# Minibinder variants against a DUF3293 domain-containing protein

The target was a DUF3293 domain-containing protein from Burkholderiaceae.

Target sequence: MDIRTKYEKLYKAATYKIHSVPPIPLKIDERNPELVKLMKKHQLKNAAIITPCNPGSCKMPMDYNERRIEFFKEILEQRKYFYLPADNCDKETGHWHEPSFWITDIRLPEAKQLAIDFGQNAFVYTTSYAAPRLIWLIKEKR

Starting binder sequence: SDEEKRLDLRRLLHRRLKAIDYKFSEAFAANFNKYLELAAEFAMARGITVEDLDNMSDEEVKALLDAFEASQQ

Computed backbone of the complex, before any changes:
């Protein structure tokens, strides 16, 4: 069973929250007027929600994830991205809550590479003209 | 709200900083987003609105950032 088939329902069921003012909750494949308004106000074309946590969708200890978050932030800072905190959670069960980052002015190839570098199975691409969508990465060998 | 105005100023400063390739002090090299936060607060304290900043020339933005950095010494 490929990774995409195994996790697609979980990833699409999650709520992805951008901690703007006010916070904006997103759902995959659902157009979000508040996100469109925020992005147009700031002349943003492209952005991505990427987590450095839990590579391969394997839940990791908090201290492991905190170190990955720190390293990820250093990369974002070095590359001078504007970003806001974000997170995702399984609203219905509360079993999954994961810190992430909404990174602005990031083109799709760069977002893909960053997510690959942190071992992610997918990330959310957010544009001012379409619904948020999952971007699936190259399947890893087991 | 002031929180929303600060966020708007942070984002606009980000755009202006990158457009003019501003060389900010090494003390902030590892914390660029903190720099934006403090610079936005500095601007707000001086009554600079999002509209004011949007209308400033690149030279005026540079002068603002130079003043901000001087205030952080």
């Amino acid at each position: 069973m490929d990774i995409r088939t195994k996790y697609e329902k979980l990833y699409k069921a999650a709520t992805y929250k951008i901690h703007s003012v006010p916070p904006i909750p997103l759902k995959i494949d659902e157009r979000n007027p508040e996100l469109v308004k925020l992005m147009k106000k700031h002349q943003l074309k492209n952005a991505a929600i990427i987590t450095p946590c839990n590579p391969g969708s394997c839940k990791m200890p908090m201290d492991y994830n905190e170190r990955r978050i720190e390293f990820f932030k250093e990369i974002l800072e070095q590359r001078k991205y504007f970003y806001l905190p974000a997170d995702n959670c399984d609203k219905e069960t509360g079993h999954w809550h994961e810190p992430s980052f909404w990174i602005t002015d990031i083109r799709l190839p760069e977002a893909k590479q960053l997510a690959i570098d942190f071992g992610q199975n997918a990330f959310v691409y957010t544009t001012s003209y379409a619904a948020p969508r999952l971007i699936w990465l190259i399947k890893e060998k087991r | 709200s002031d929180e929303e105005k600060r966020l708007d100023l942070r984002r606009l400063l980000h755009r202006r900083l990158k457009a003019i390739d501003y060389k900010f002090s090494e003390a902030f090299a590892a914390n660029f987003n903190k720099y934006l936060e403090l610079a936005a607060e500095f601007a707000m304290a001086r009554g600079i609105t999002v509209e004011d900043l949007d209308n400033m020339s690149d030279e005026e933005v540079k002068a603002l950032l130079d003043a901000f950095e001087a205030s952080q010494q």

All structures and binding effects described here were computed, and none was measured.

## 1. A30K, F32L and N33R

With A30K, F32L and N33R, the binder came out far behind the starting template in the prediction. Originally, loop residue A30 grazed target E77, while F32 and N33 in helix 2 made backbone hydrogen bonds to it. F32 also rested on target K80, and N33 hydrogen-bonded to the target's Y81 backbone and lay against Y83. The variant could not be placed reliably, leaving the cause unresolved.

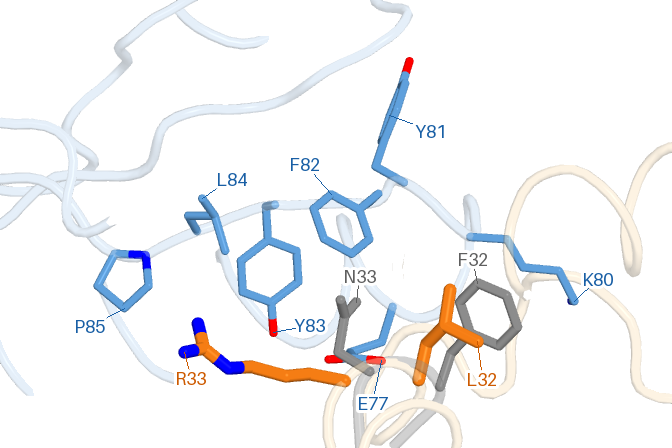
N33R and F32L laid onto the template's pose near target E77, K80 and Y83, with old side chains gray, new ones orange and target residues blue. Dashes in these pictures mark polar contacts in a single prediction; a bond that most other predictions lack is treated as absent in the text.

## 2. F32M

F32M came out about level with the template in the prediction and was not kept. Like the aromatic ring, the flexible methionine lay against target K80, and the backbone hydrogen bond to E77 survived. Binder A29 added a backbone hydrogen bond to K80.

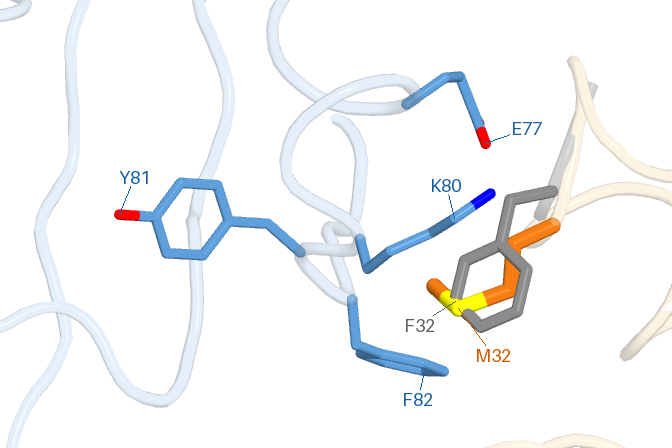
F32M beside target E77, K80, Y81 and F82.

## 3. R10M, N33R and E51D

The prediction put R10M, N33R and E51D together behind the template. In helix 1, M10 settled against target F82, which R10 had only brushed, but binder L7 lost target L84. R33 contacted target Y83 yet gave up asparagine's packing on E77 and its bond to the Y81 backbone. Position 51 in helix 3 stayed clear of the target. Arginine may have been too long for position 33, although its effect was not isolated.

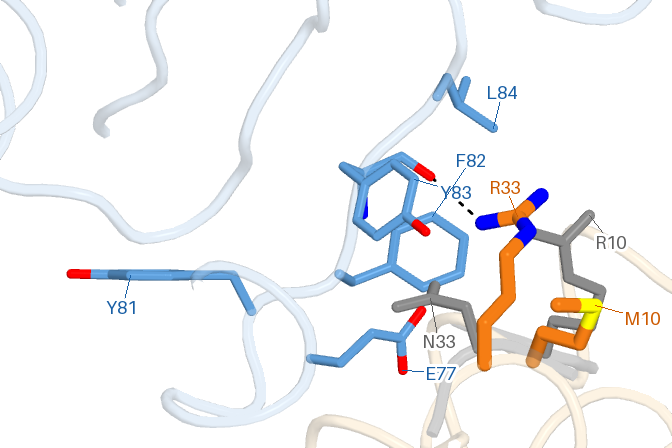
N33R and R10M with target E77, Y81, F82, Y83 and L84.

## 4. R10W, F32L and N33A

Combining R10W, F32L and N33A left the variant far behind in the prediction. No dependable binding arrangement emerged. Alanine could not have reproduced asparagine's side-chain hydrogen bonding, but this variant also shared F32L with variant 1 and carried a bulky W10, so any of these could have contributed.

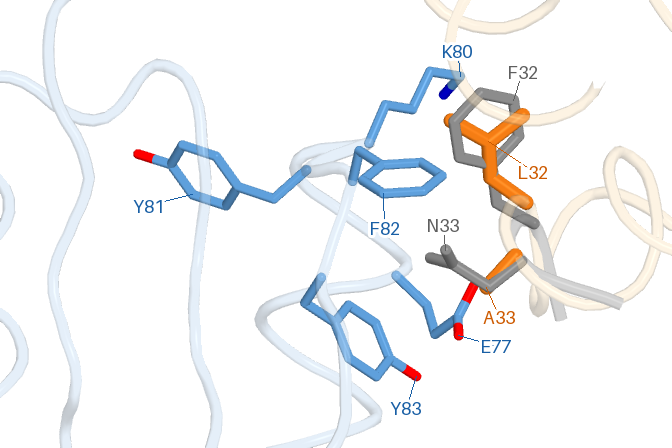
N33A and F32L laid onto the template's pose near target E77, K80, Y81 and Y83.

## 5. R11M

R11M came out ahead in the prediction and became the template. In helix 1, R11 had packed against target H42, L44 and F82 and formed a salt bridge with D105. Methionine kept H42 and F82 and reached W102, while binder K18 took over the salt bridge. An uncharged, flexible chain probably suited this largely hydrophobic patch better than arginine, whose charge is costly to bury.

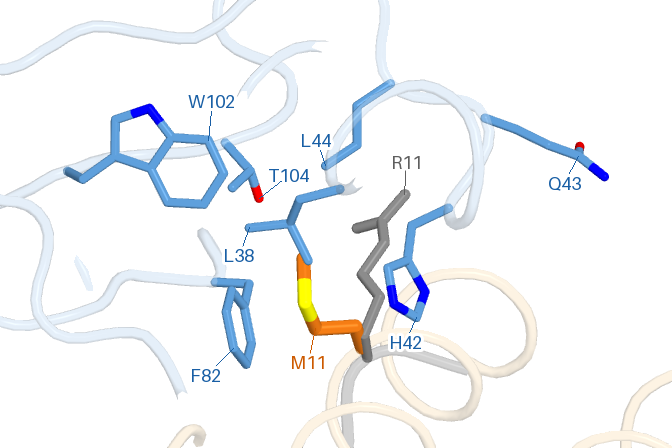
R11M among target H42, L44, F82 and W102.

## 6. K62Q

K62Q made no real difference to the prediction and was dropped. Neither lysine nor glutamine at this helix 4 position held a lasting contact with the target.

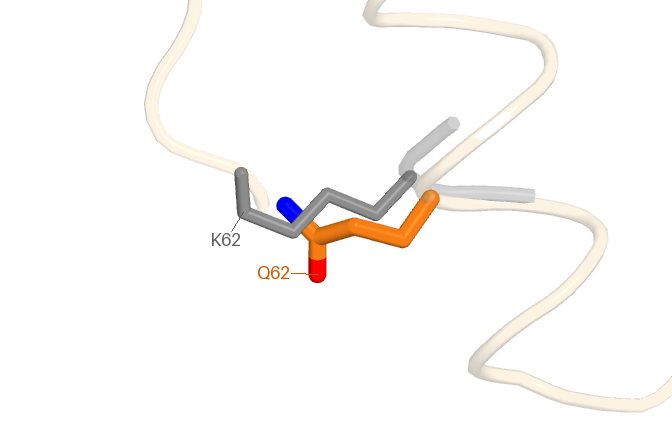
K62Q, with no target residue near enough to be drawn.

## 7. E3D, L7N and F32Y

The variant carrying E3D, L7N and F32Y came out behind in the prediction. In helix 1, D3 still touched target V21, but N7 only skimmed S20 and V21, where leucine had packed against both and L84. Y32 kept target K80 and added Y81. Binder H14 switched its hydrogen bond from the target's K80 backbone to D105, and K18 lost its salt bridge. Putting a polar amide on a hydrophobic surface at position 7 was a plausible cause, though not tested alone.

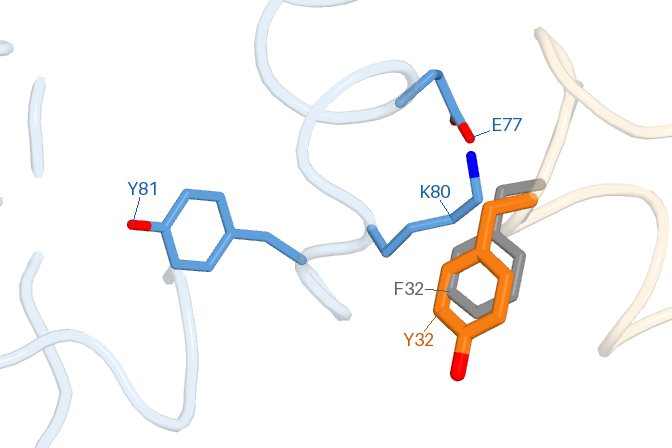
F32Y beside target E77, K80 and Y81.

## 8. M11W

M11W fell far behind the template in the prediction. Tryptophan kept methionine's contacts with target H42, F82 and W102 and added L44, L84 and T104, while binder L7 lost its hold on L84. The rigid indole may have crowded the site and disturbed the seating of helix 1, so touching more of the target did not mean fitting it better.

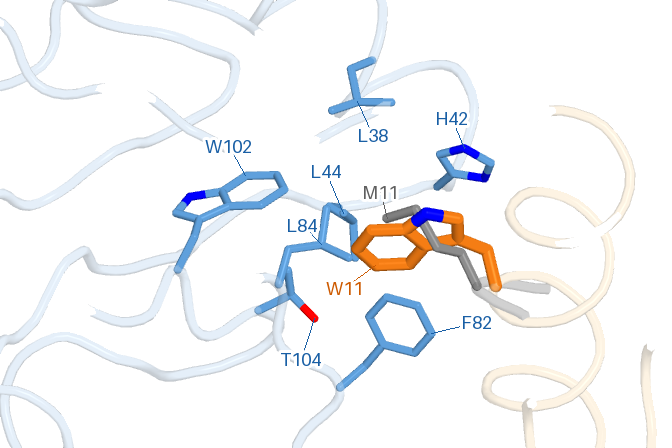
M11W among target H42, L44, F82, L84, W102 and T104.

## 9. F32M

Made on the template containing M11, F32M came out ahead in the prediction and was carried forward. As in variant 2, methionine preserved the contacts with target E77 and K80, and binder A29 gained a backbone hydrogen bond to K80. That bond may have helped, but the contacts did not explain why the same mutation had been neutral earlier.

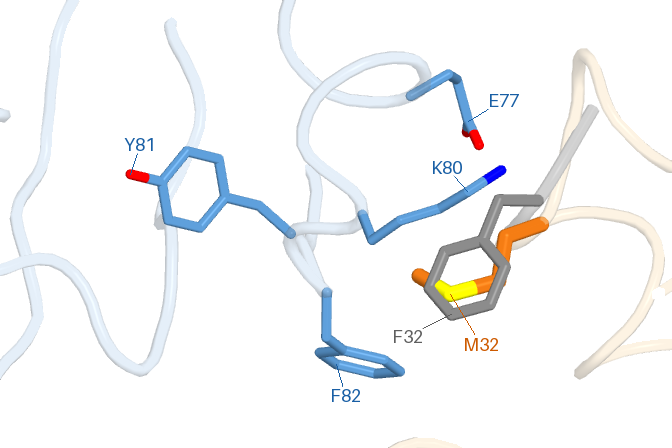
F32M with target E77, K80, Y81 and F82.

## 10. K5E, H14Y and Y35G

Together, K5E, H14Y and Y35G came out ahead in the prediction, and all entered the template. Position 5 in helix 1 and position 35 in helix 2 had no persistent target contact before or after. Y14 in helix 1 did what histidine had done, lying against target F82 and hydrogen-bonding to the K80 backbone. With the contacts unchanged, the gain could not be traced to any one mutation.

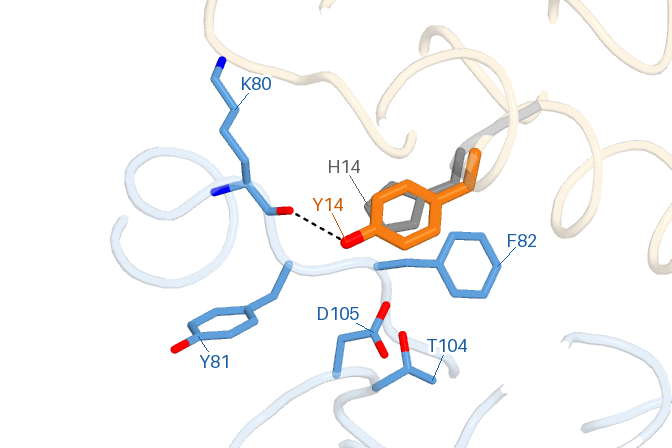
H14Y near target K80, F82 and D105.

## 11. A30N

A30N finished roughly level in the prediction, and the template stood. Both side chains at this loop position only grazed target E77. Binder Y14 moved its hydrogen bond from the target's K80 backbone to D105 at no apparent cost.

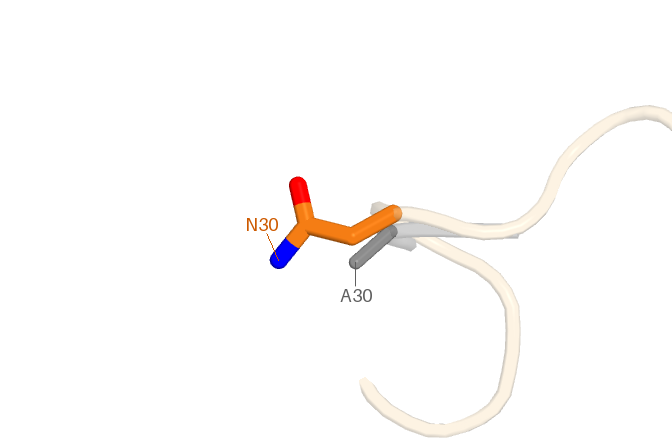
A30N, with no target residue within drawing range.

## 12. Y14F

The prediction for Y14F was about even with the template, so tyrosine stayed. Removing the hydroxyl ended the hydrogen bond to the target's K80 backbone, while the ring still packed against F82. This suggested that the hydrogen bond contributed little.

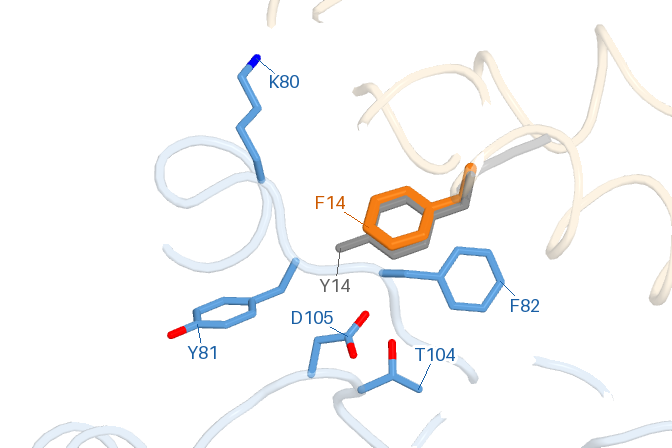
Y14F near target K80, F82 and D105.

## 13. E3Q, D8E and N33E

E3Q, D8E and N33E jointly came out behind in the prediction. Q3 stayed on target V21. In helix 1, the longer E8 kept the salt bridge with target K41 but lost aspartate's hydrogen bond and packing with H42. E33 gave up the bond to the target's Y81 backbone and brought a negative charge close to E77, to which asparagine had hydrogen-bonded. Either the repulsion or the loss of H42 could have been responsible.

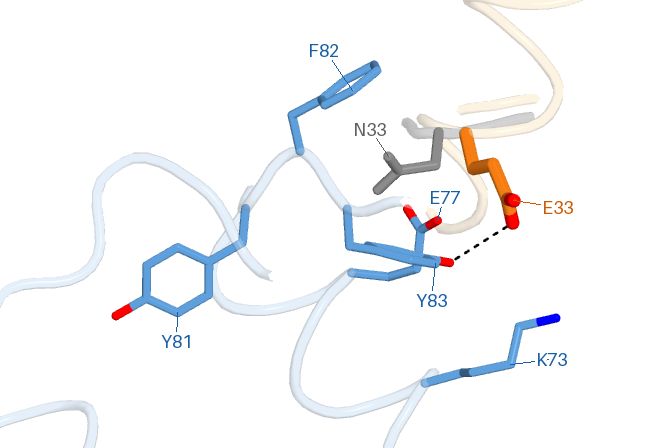
N33E near target K73, E77, Y81 and Y83.

## 14. D8I

On its own, D8I came out far behind in the prediction. Isoleucine packed against target V21 but could replace neither the salt bridge with K41 nor the hydrogen bond to H42. Contacts shifted along helix 1: binder M11 gained target L38 and L84, and L12 gained H42, while E3 lost V21, R10 lost F82 and Y14 lost the K80 backbone. Aspartate therefore appeared to be a polar anchor that held the helix in position.

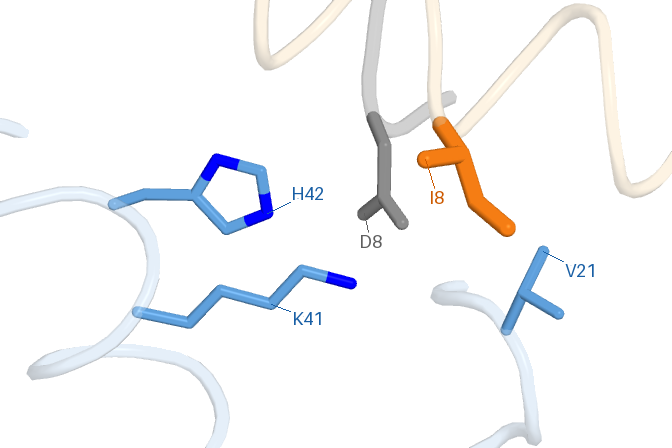
D8I beside target V21, K41 and H42.

## 15. S1W, M11A and A29D

With S1W, M11A and A29D, the variant landed behind the template in the prediction. At the N-terminus, tryptophan lost serine's faint contact with target V21. A11 still touched target H42 and F82, and binder L7 lost V21. New salt bridges, from loop residue D29 to target K80 and from binder E4 to target K41, did not make up the difference. Alanine may have underfilled the site at position 11, but the mutations were not separated.

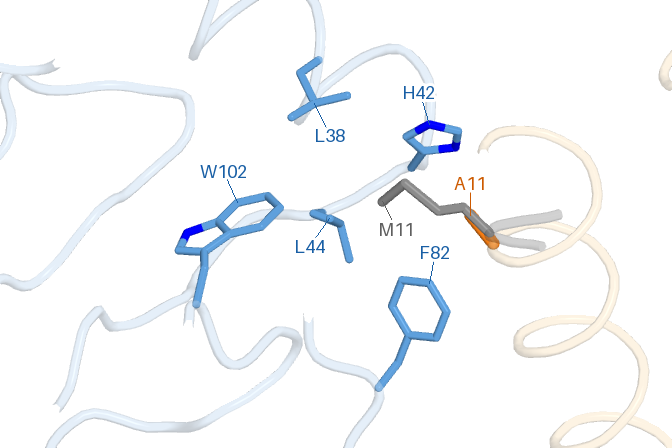
M11A among target L38, H42, L44, F82 and W102.

## 16. N31K

N31K came out about level in the prediction and was not adopted. Like asparagine, lysine in this loop made only glancing contact with target E77, so the opposite charges yielded no salt bridge.

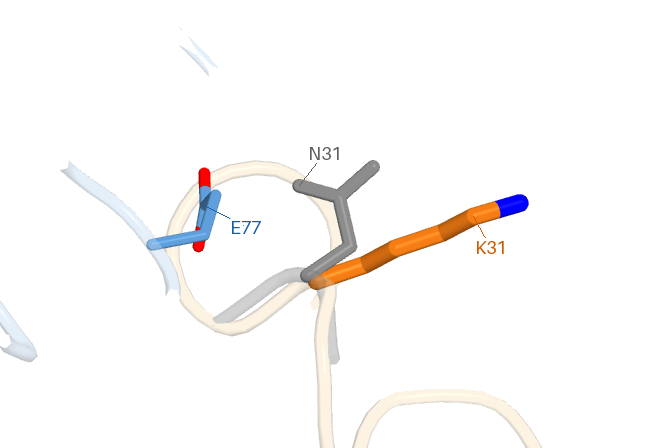
N31K beside target E77.

## Final design

Variant 10 was the best overall, carrying K5E, R11M, H14Y, F32M and Y35G. It came out far ahead of the starting binder in the prediction, with a confidently modelled interface.

Final binder sequence: SDEEERLDLRMLLYRRLKAIDYKFSEAFAANMNKGLELAAEFAMARGITVEDLDNMSDEEVKALLDAFEASQQ

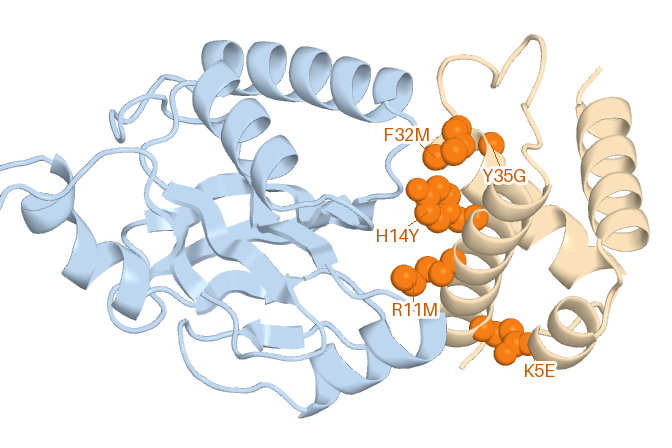
The final complex, with the target pale blue, the binder pale orange and side chains that differ from the start as orange spheres.

## What the predictions favored

Along binder helix 1, the predictions favored a short acid at position 8 facing target K41 and H42, and a flexible, medium-sized hydrophobic side chain at position 11 against H42 and F82. Each was supported by single mutations. Position 14 accepted either tyrosine or phenylalanine against target F82, which binder R10 and L36 also touched. With less certainty, position 7 called for a hydrophobic residue such as leucine over target S20, V21 and L84.

At helix 2, methionine at position 32 against target K80 was favored once M11 was present. Asparagine at position 33 appeared to suit target E77 and the Y81 and Y83 backbones, as an amide can both donate and accept hydrogen bonds. Every variant replacing it fell behind, though always with other mutations present.

The predictions argued most clearly against isoleucine at position 8 and tryptophan at position 11, and more tentatively against a polar residue at 7, alanine at 11, leucine at 32 and charge at 33. The single mutations at peripheral positions 30, 31 and 62 offered no predicted gain.